# Fitting a minibinder to a Bifidobacterium cupin

How does a small protein hold on to a surface that mixes exposed backbone, charged side chains and small nonpolar patches? Polar groups give up water when they are buried and need new partners, while nonpolar groups need a close fit. This is the problem that a site of strands and loops on a cupin from Bifidobacterium poses to a 70-residue minibinder.

Target sequence: MADETTKTTNETTQPAQPQPARHQCRCGGGHGKCRRDAEGHAITVEPHLGYVADLAALIDIQEEATVSRTVLREDGLRAVLFAFDKDQALSEHTAAMPVTIQVLEGRLRIGGGEREVELTAGGIVYLSARLPHTVYALEPSKMLLQMFDNRG

Starting binder: QPRRYHIVVTRPDGTQVIYGPFPPDPNDPSGLTVVADITFDGRRVRVRARADPGDDVLAARLDYDDVLVQ

A model of the two together, with the target as the first chain:
Amino acid sequence: MADETTKTTNETTQPAQPQPARHQCRCGGGHGKCRRDAEGHAITVEPHLGYVADLAALIDIQEEATVSRTVLREDGLRAVLFAFDKDQALSEHTAAMPVTIQVLEGRLRIGGGEREVELTAGGIVYLSARLPHTVYALEPSKMLLQMFDNRG
Amino acid sequence: QPRRYHIVVTRPDGTQVIYGPFPPDPNDPSGLTVVADITFDGRRVRVRARADPGDDVLAARLDYDDVLVQ
Repeated sequence: MADETTKTTNETTQPAQPQPARHQCRCGGGHGKCRRDAEGHAITVEPHLGYVADLAALIDIQEEATVSRTVLREDGLRAVLFAFDKDQALSEHTAAMPVTIQVLEGRLRIGGGEREVELTAGGIVYLSARLPHTVYALEPSKMLLQMFDNRG
Repeated sequence: QPRRYHIVVTRPDGTQVIYGPFPPDPNDPSGLTVVADITFDGRRVRVRARADPGDDVLAARLDYDDVLVQ
């Protein structure tokens, strides 16, 4: 599927783009079927505890680069880590679903609509669906982006 | 004025490393080839990648293994 190879969402390369609806699958049988997200990845829909023990440890800052890694794929939520070298940025873009951005390390300038905020570790912003936004790293930084799909 | 493109390297686990943006190679009249020096796994390597003209994202994409051959 393009989502895990080269295409679709760009949720890890560029600001996320609208996702097409995915077909229903059945999870719990374990034989290659389950609910699929817009990128075709399987997700568990039965009640469960999903976790990441240490978010910042799952991603490293790379020189002159931005790194992205999806770390949770859940019913109604996708969580993506980003690591920025100084002066790296995510270009202005919109997402089809509302998102939050939590700063884990460093200093990020986050723009949305007519507002711009500068956040360090412990800061969070909410960005409405379809609100154009930007992220700029004022120093080497890590952040968690969470996308909320209200289907579930 | 030519567009600038990111080079996006995708690791086997789906992690993406995004470099740039870079101007296209002036020696390619299509405007779709990007040649850049990047730091990859602690080494400076020169990579050549081609953007997809049908893609609405300004990116020239490589798999991790393609970088290792360069």

All structures and outcomes here are computed, not measured, so the predicted effects on binding may be mistaken. Each round makes substitutions in the running best binder and is judged against it.

## Round 1: I18K and R44Y

Q: Binder I18, on strand 2, lies against target T66 and shares a backbone hydrogen bond with it. Binder R44, on strand 4, forms a salt bridge with target E64. What do I18K and R44Y do?

A: The variant ranks lower and is set aside. K18 keeps both interactions, but Y44 finds no lasting partner. Losing the salt bridge is a plausible cause, though the lysine may contribute.

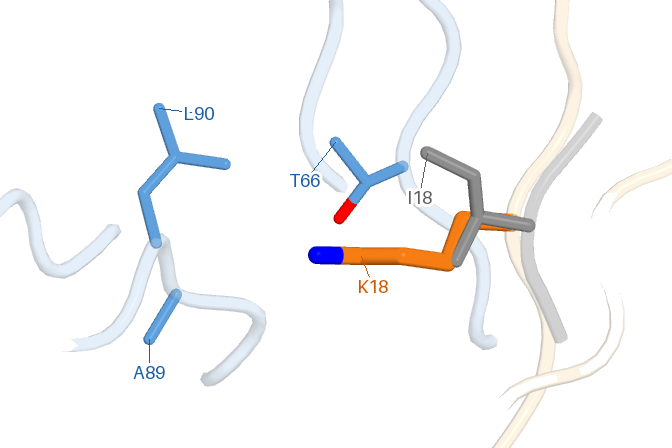
I18K near target T66, A89 and L90, with the old binder overlaid on the new pose, the old side chain gray, the new one orange and target residues blue. Only one of the repeated predictions is pictured each time, with dashes for its possible hydrogen bonds; a bond that most other predictions lack is treated as absent in the text.

## Round 2: I18T

Q: What if I18T alone puts a smaller, polar side chain where isoleucine rests on target T66?

A: It ranks higher and becomes the running best. The binder shifts, keeping the backbone bond but losing the packing. Threonine suits strands, but the contacts do not explain the gain.

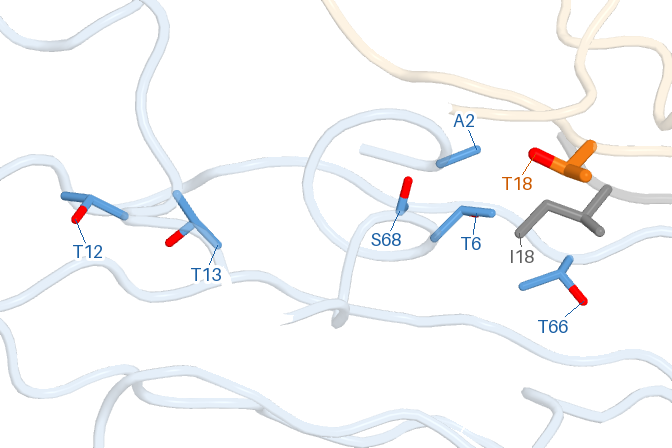
I18T with target T66 and S68.

## Round 3: T15Y and T39V

Q: Binder T15, on strand 2, grazes target V67, S68 and R69, while binder T39, on strand 3, leans on target E63. How do T15Y and T39V fare?

A: They score far below the running best. Y15 lies against target V67 and R69, and V39 still meets target E63. The bulky ring may displace the binder, or a lost threonine hydroxyl may matter.

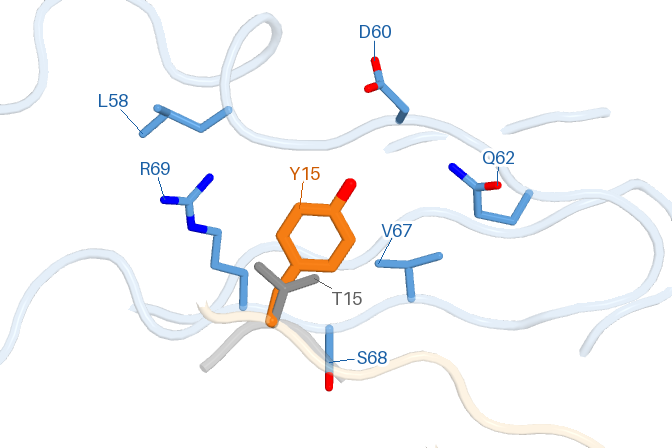
T15Y with target Q62, V67, S68 and R69.

## Round 4: T18I and V57L

Q: Binder T18 holds target T66 through the backbone, and binder loop residue V57 has no regular partner. What comes of T18I with V57L?

A: The pair is predicted to be harmless but no better, and is not kept. I18 packs against target T66 and L90, and L57 against target L90 and H93. Binder H6 gains hydrogen bonds to target S91, while binder V17 leaves target V67. Gains and losses may cancel as the binder moves.

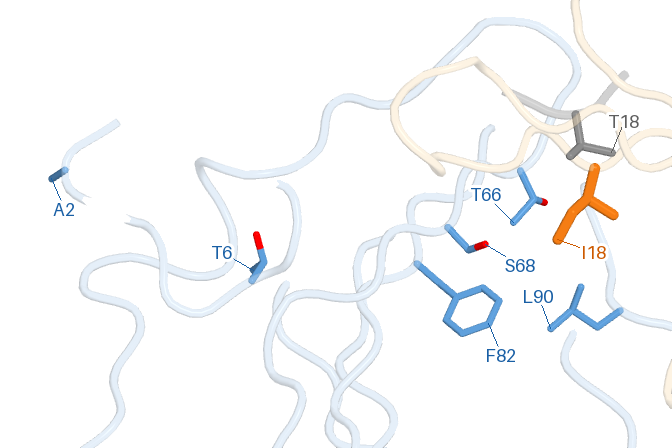
T18I with target T66, S68, F82 and L90.

## Round 5: D13W, Q16I and T39Y

Q: In the binder, loop residue D13 brushes target R69, Q16 on strand 2 pairs backbones with target S68, and T39 touches target E63. Where do D13W, Q16I and T39Y place the design?

A: It ranks lower. W13 reaches target Q19, and the other two positions keep their contacts. Trading small or polar residues for greasy ones may be costly, but no single substitution can be blamed.

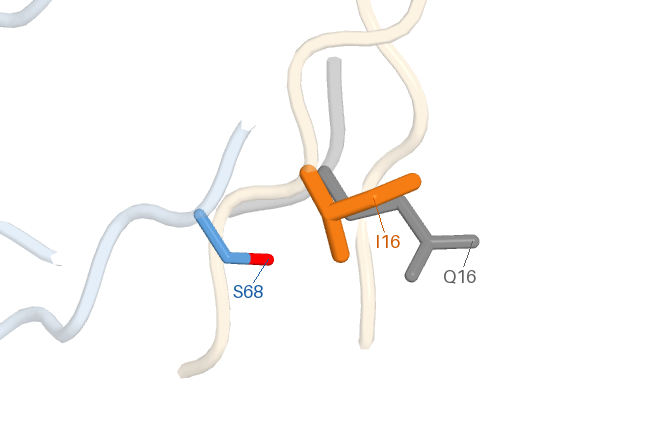
Q16I beside target S68, with the old binder overlaid on the new pose.

## Round 6: G54N

Q: Binder G54 sits in a loop without any consistent target contact. Does G54N matter?

A: It ranks about level and is not kept. N54 finds no partner either, which suggests that the loop simply tolerates this side chain.

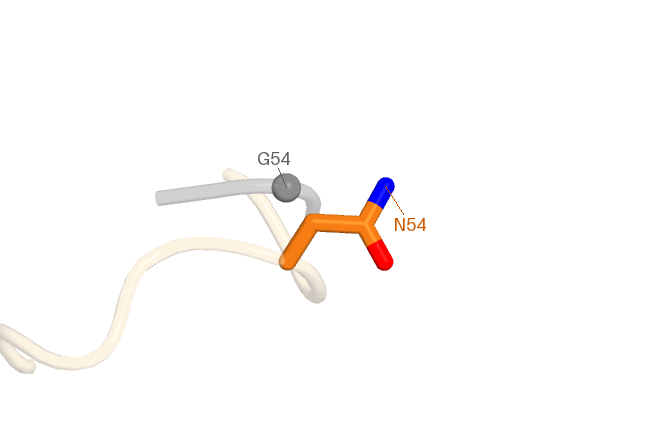
G54N, with no target residue near enough to draw.

## Round 7: D13Y

Q: Binder D13 only skims target R69. What happens with D13Y on its own?

A: The substitution is predicted to be harmful. Y13 makes the same faint contact, so contacts offer little explanation. Aspartate may favor the loop's shape or attract the arginine from a distance.

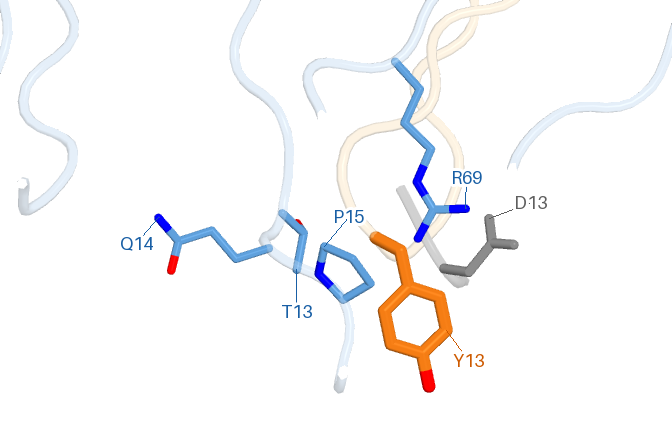
D13Y with target T13, Q14, P15 and R69.

## Round 8: T15E, Q16F and T18W

Q: Along binder strand 2, T15 lightly touches target V67, S68 and R69, while Q16 and T18 pair with the backbone of target S68 and T66. What follows from T15E, Q16F and T18W?

A: The design ranks far lower and adopts a different pose. Both backbone bonds persist, E15 hydrogen-bonds to target Q62, and W18 bonds to target S68 while pressing on target T66, V67, F82 and L90. Making room for the large rings may force a poorer arrangement despite the added contacts.

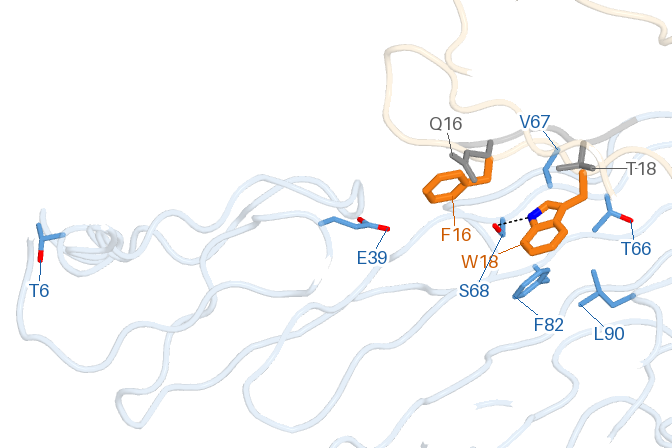
T18W and Q16F with target T66, V67, S68, F82 and L90.

## Round 9: Q16E, T18I and V57L

Q: Binder Q16 and T18 bond to the backbone of target S68 and T66, and binder V57 is unengaged. How does the combination Q16E, T18I and V57L compare?

A: It scores about even with the running best, which stays. The contact changes of round 4 recur, and E16 adds a hydrogen bond to target S68. Only Q16E separates those two variants, so that bond seems worth little, perhaps because glutamate must shed water to form it.

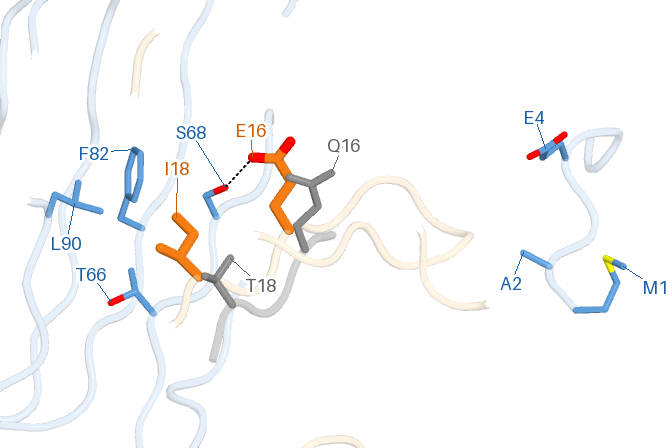
Q16E and T18I with target T66, S68, F82 and L90.

## Round 10: D13P and D55R

Q: Of two binder loop aspartates, D13 grazes target R69 and D55 has no stable contact. What is the effect of D13P with D55R?

A: Together they are predicted to be very harmful. P13 still grazes target R69 and R55 gains no partner, so the contacts leave this unexplained. Altered loop geometry or the loss of negative charge could be responsible.

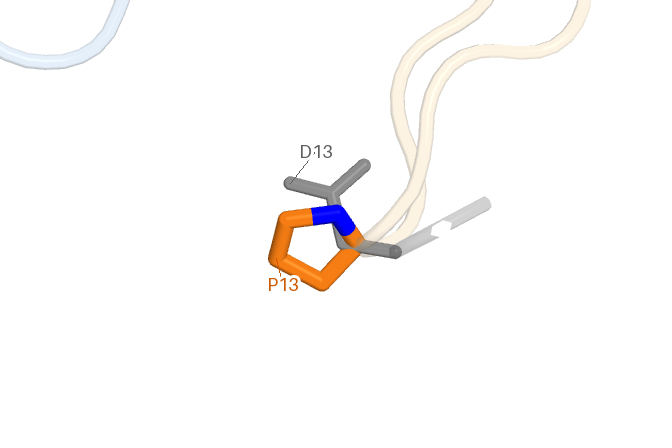
D13P, with the old binder overlaid on the new pose and no target residue near enough to draw.

## Round 11: T18I, T39L and D63N

Q: Binder T18 pairs with target T66, binder T39 rests on target E63, and binder D63, on strand 5, has no lasting contact. What about T18I, T39L and D63N?

A: This variant scores above the running best and replaces it. I18 packs against target T66 and L90, L39 spans target E63 and E64, and N63 stays unengaged. Again binder H6 bonds to target S91 as binder V17 leaves target V67. Leucine may cover the nonpolar stems of both glutamates, though its share of the gain is not isolated.

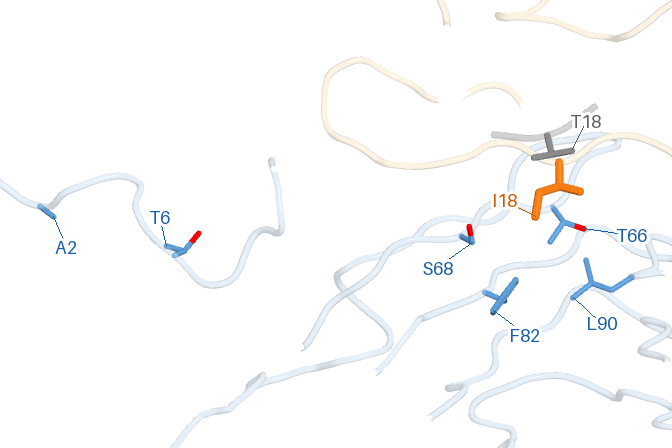
T18I among target T66, S68, F82 and L90.

## Round 12: T10S, L39T and P53D

Q: Binder L39 now covers target E63 and E64, whereas binder T10 on strand 1 and P53 in a loop lack regular partners. How do T10S, L39T and P53D perform?

A: They rank far lower. T39 reaches only target E63, binder I18 loses target L90, and S10 and D53 gain nothing. This fits a role for leucine's reach, although the other substitutions could disturb the fold.

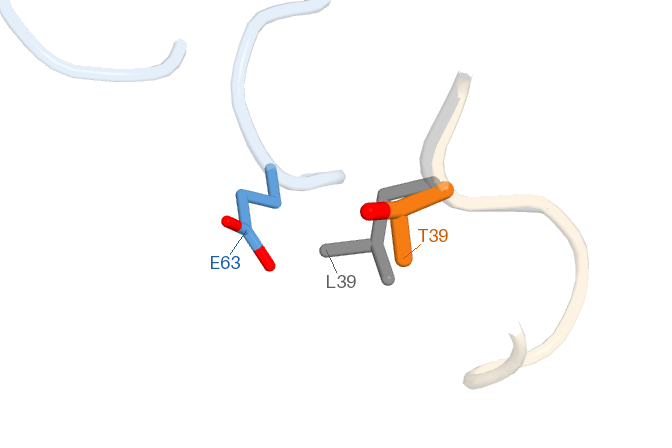
L39T beside target E63, with the old binder overlaid on the new pose.

## Round 13: D13Y and V17N

Q: Binder D13 currently has no consistent contact, and binder V17, on strand 2, skims target Q62, A65 and T66. What do D13Y and V17N bring?

A: The result scores below the running best, even though Y13 meets target Q14 and N17 hydrogen-bonds to target Q62. D13Y ranks lower alone in round 7 and may be the cause here too. Asparagine is also a poorer strand former than valine.

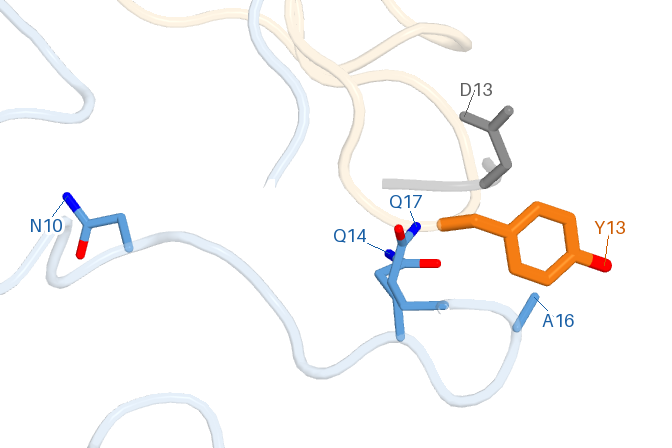
D13Y with target N10, Q14, A16 and Q17.

## Round 14: H6F and R44E

Q: Binder H6, on strand 1, hydrogen-bonds to the backbone and side chain of target S91, and binder R44 pairs with target E64. How does the design respond to H6F and R44E?

A: It ranks much lower. F6 merely brushes target A89 and S91, E44 has no partner, and binder I18 slips off target L90. Phenylalanine cannot make histidine's hydrogen bonds, and glutamate should repel target E64, so both may contribute.

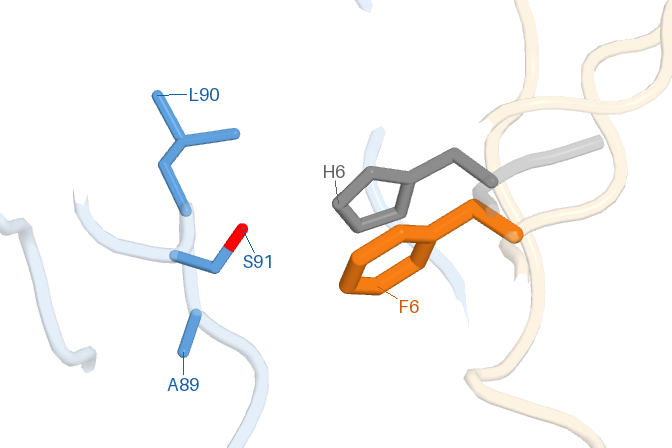
H6F with target A89, L90 and S91.

## Round 15: Y19F and V57L

Q: Binder Y19, on strand 2, lies against target A65, while binder V57 remains unengaged. What changes with Y19F and V57L?

A: The pair is predicted to be harmless, with no gain, and is left behind. F19 keeps target A65 and L57 reaches target H93. The ring at position 19 seems sufficient for that packing.

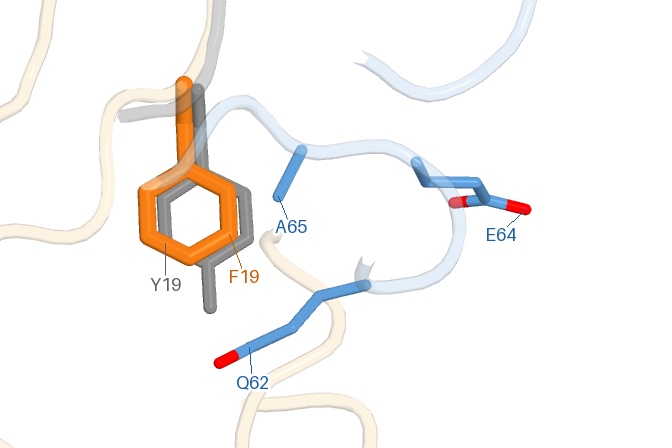
Y19F with target Q62, E64 and A65.

## Round 16: P12A

Q: Binder P12 stiffens a loop and has no lasting target contact. What does P12A do?

A: It ranks about the same, and proline stays. A12 is equally unengaged, so the loop apparently does not depend on the ring.

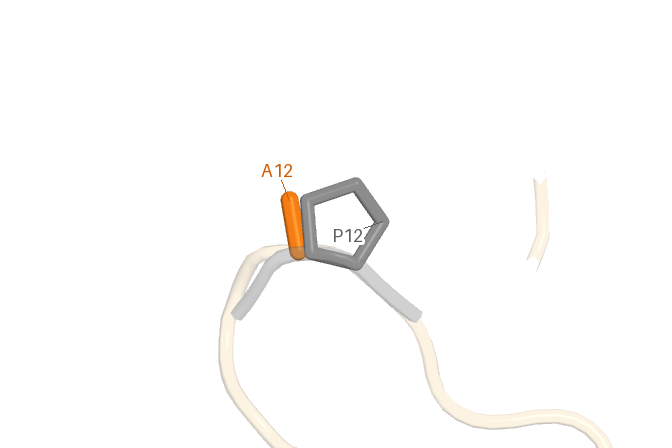
P12A, with no target residue near enough to draw.

## Round 17: V57L and L58P

Q: Neither V57 nor L58, neighbors in a binder loop, holds on to the target. Where do V57L and L58P leave the design?

A: It ranks higher, and both are kept. L57 settles against target L90, S91 and H93, and P58 grazes target S91, E92 and H93. The backbone of binder D55 now hydrogen-bonds to target T94. Since the other variants carrying V57L only draw level, proline may be shaping the loop for a better fit, though L58P is never tested alone.

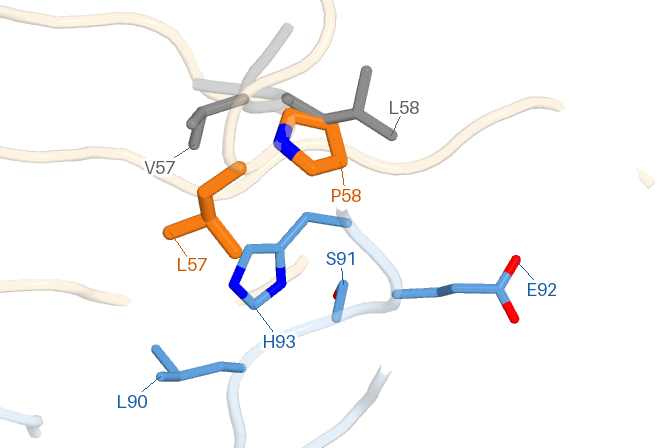
V57L and L58P with target L90, S91, E92 and H93.

## The final design

The round 17 design is the overall best, scoring far above the start with a confidently predicted interface. It carries T39L, V57L, L58P and D63N, and position 18 is back to isoleucine.

Final binder: QPRRYHIVVTRPDGTQVIYGPFPPDPNDPSGLTVVADILFDGRRVRVRARADPGDDLPAARLNYDDVLVQ

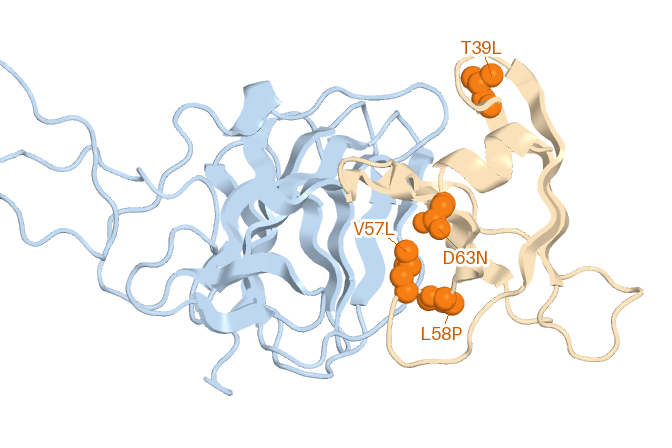
The final complex, with the target pale blue, the binder pale orange and side chains that differ from the start as orange spheres.

## What this target wants

The predictions favor a binder strand whose positions 16 and 18 pair with the backbone of target S68 and T66. A compact, branched residue suits position 18: threonine serves, and isoleucine can also reach target L90. Around this strand, they favor an aromatic ring at 19 over target A65, leucine at 39 across target E63 and E64, and leucine at 57 against target L90, S91 and H93. Proline at 58 accompanies backbone bonding from binder D55 to target T94.

The favored polar partners are histidine at 6 for target S91 and arginine at 44 for target E64. Binder R11 and Y19 also hydrogen-bond to target Q62 in the final model.

The predictions argue against tyrosine in place of binder D13. With less certainty, because the substitutions come in groups, they also disfavor other replacements there, large rings at 15, 16 and 18, a shorter side chain at 39, and the loss of H6 or R44. They give no reason to add bulk merely to make more contacts.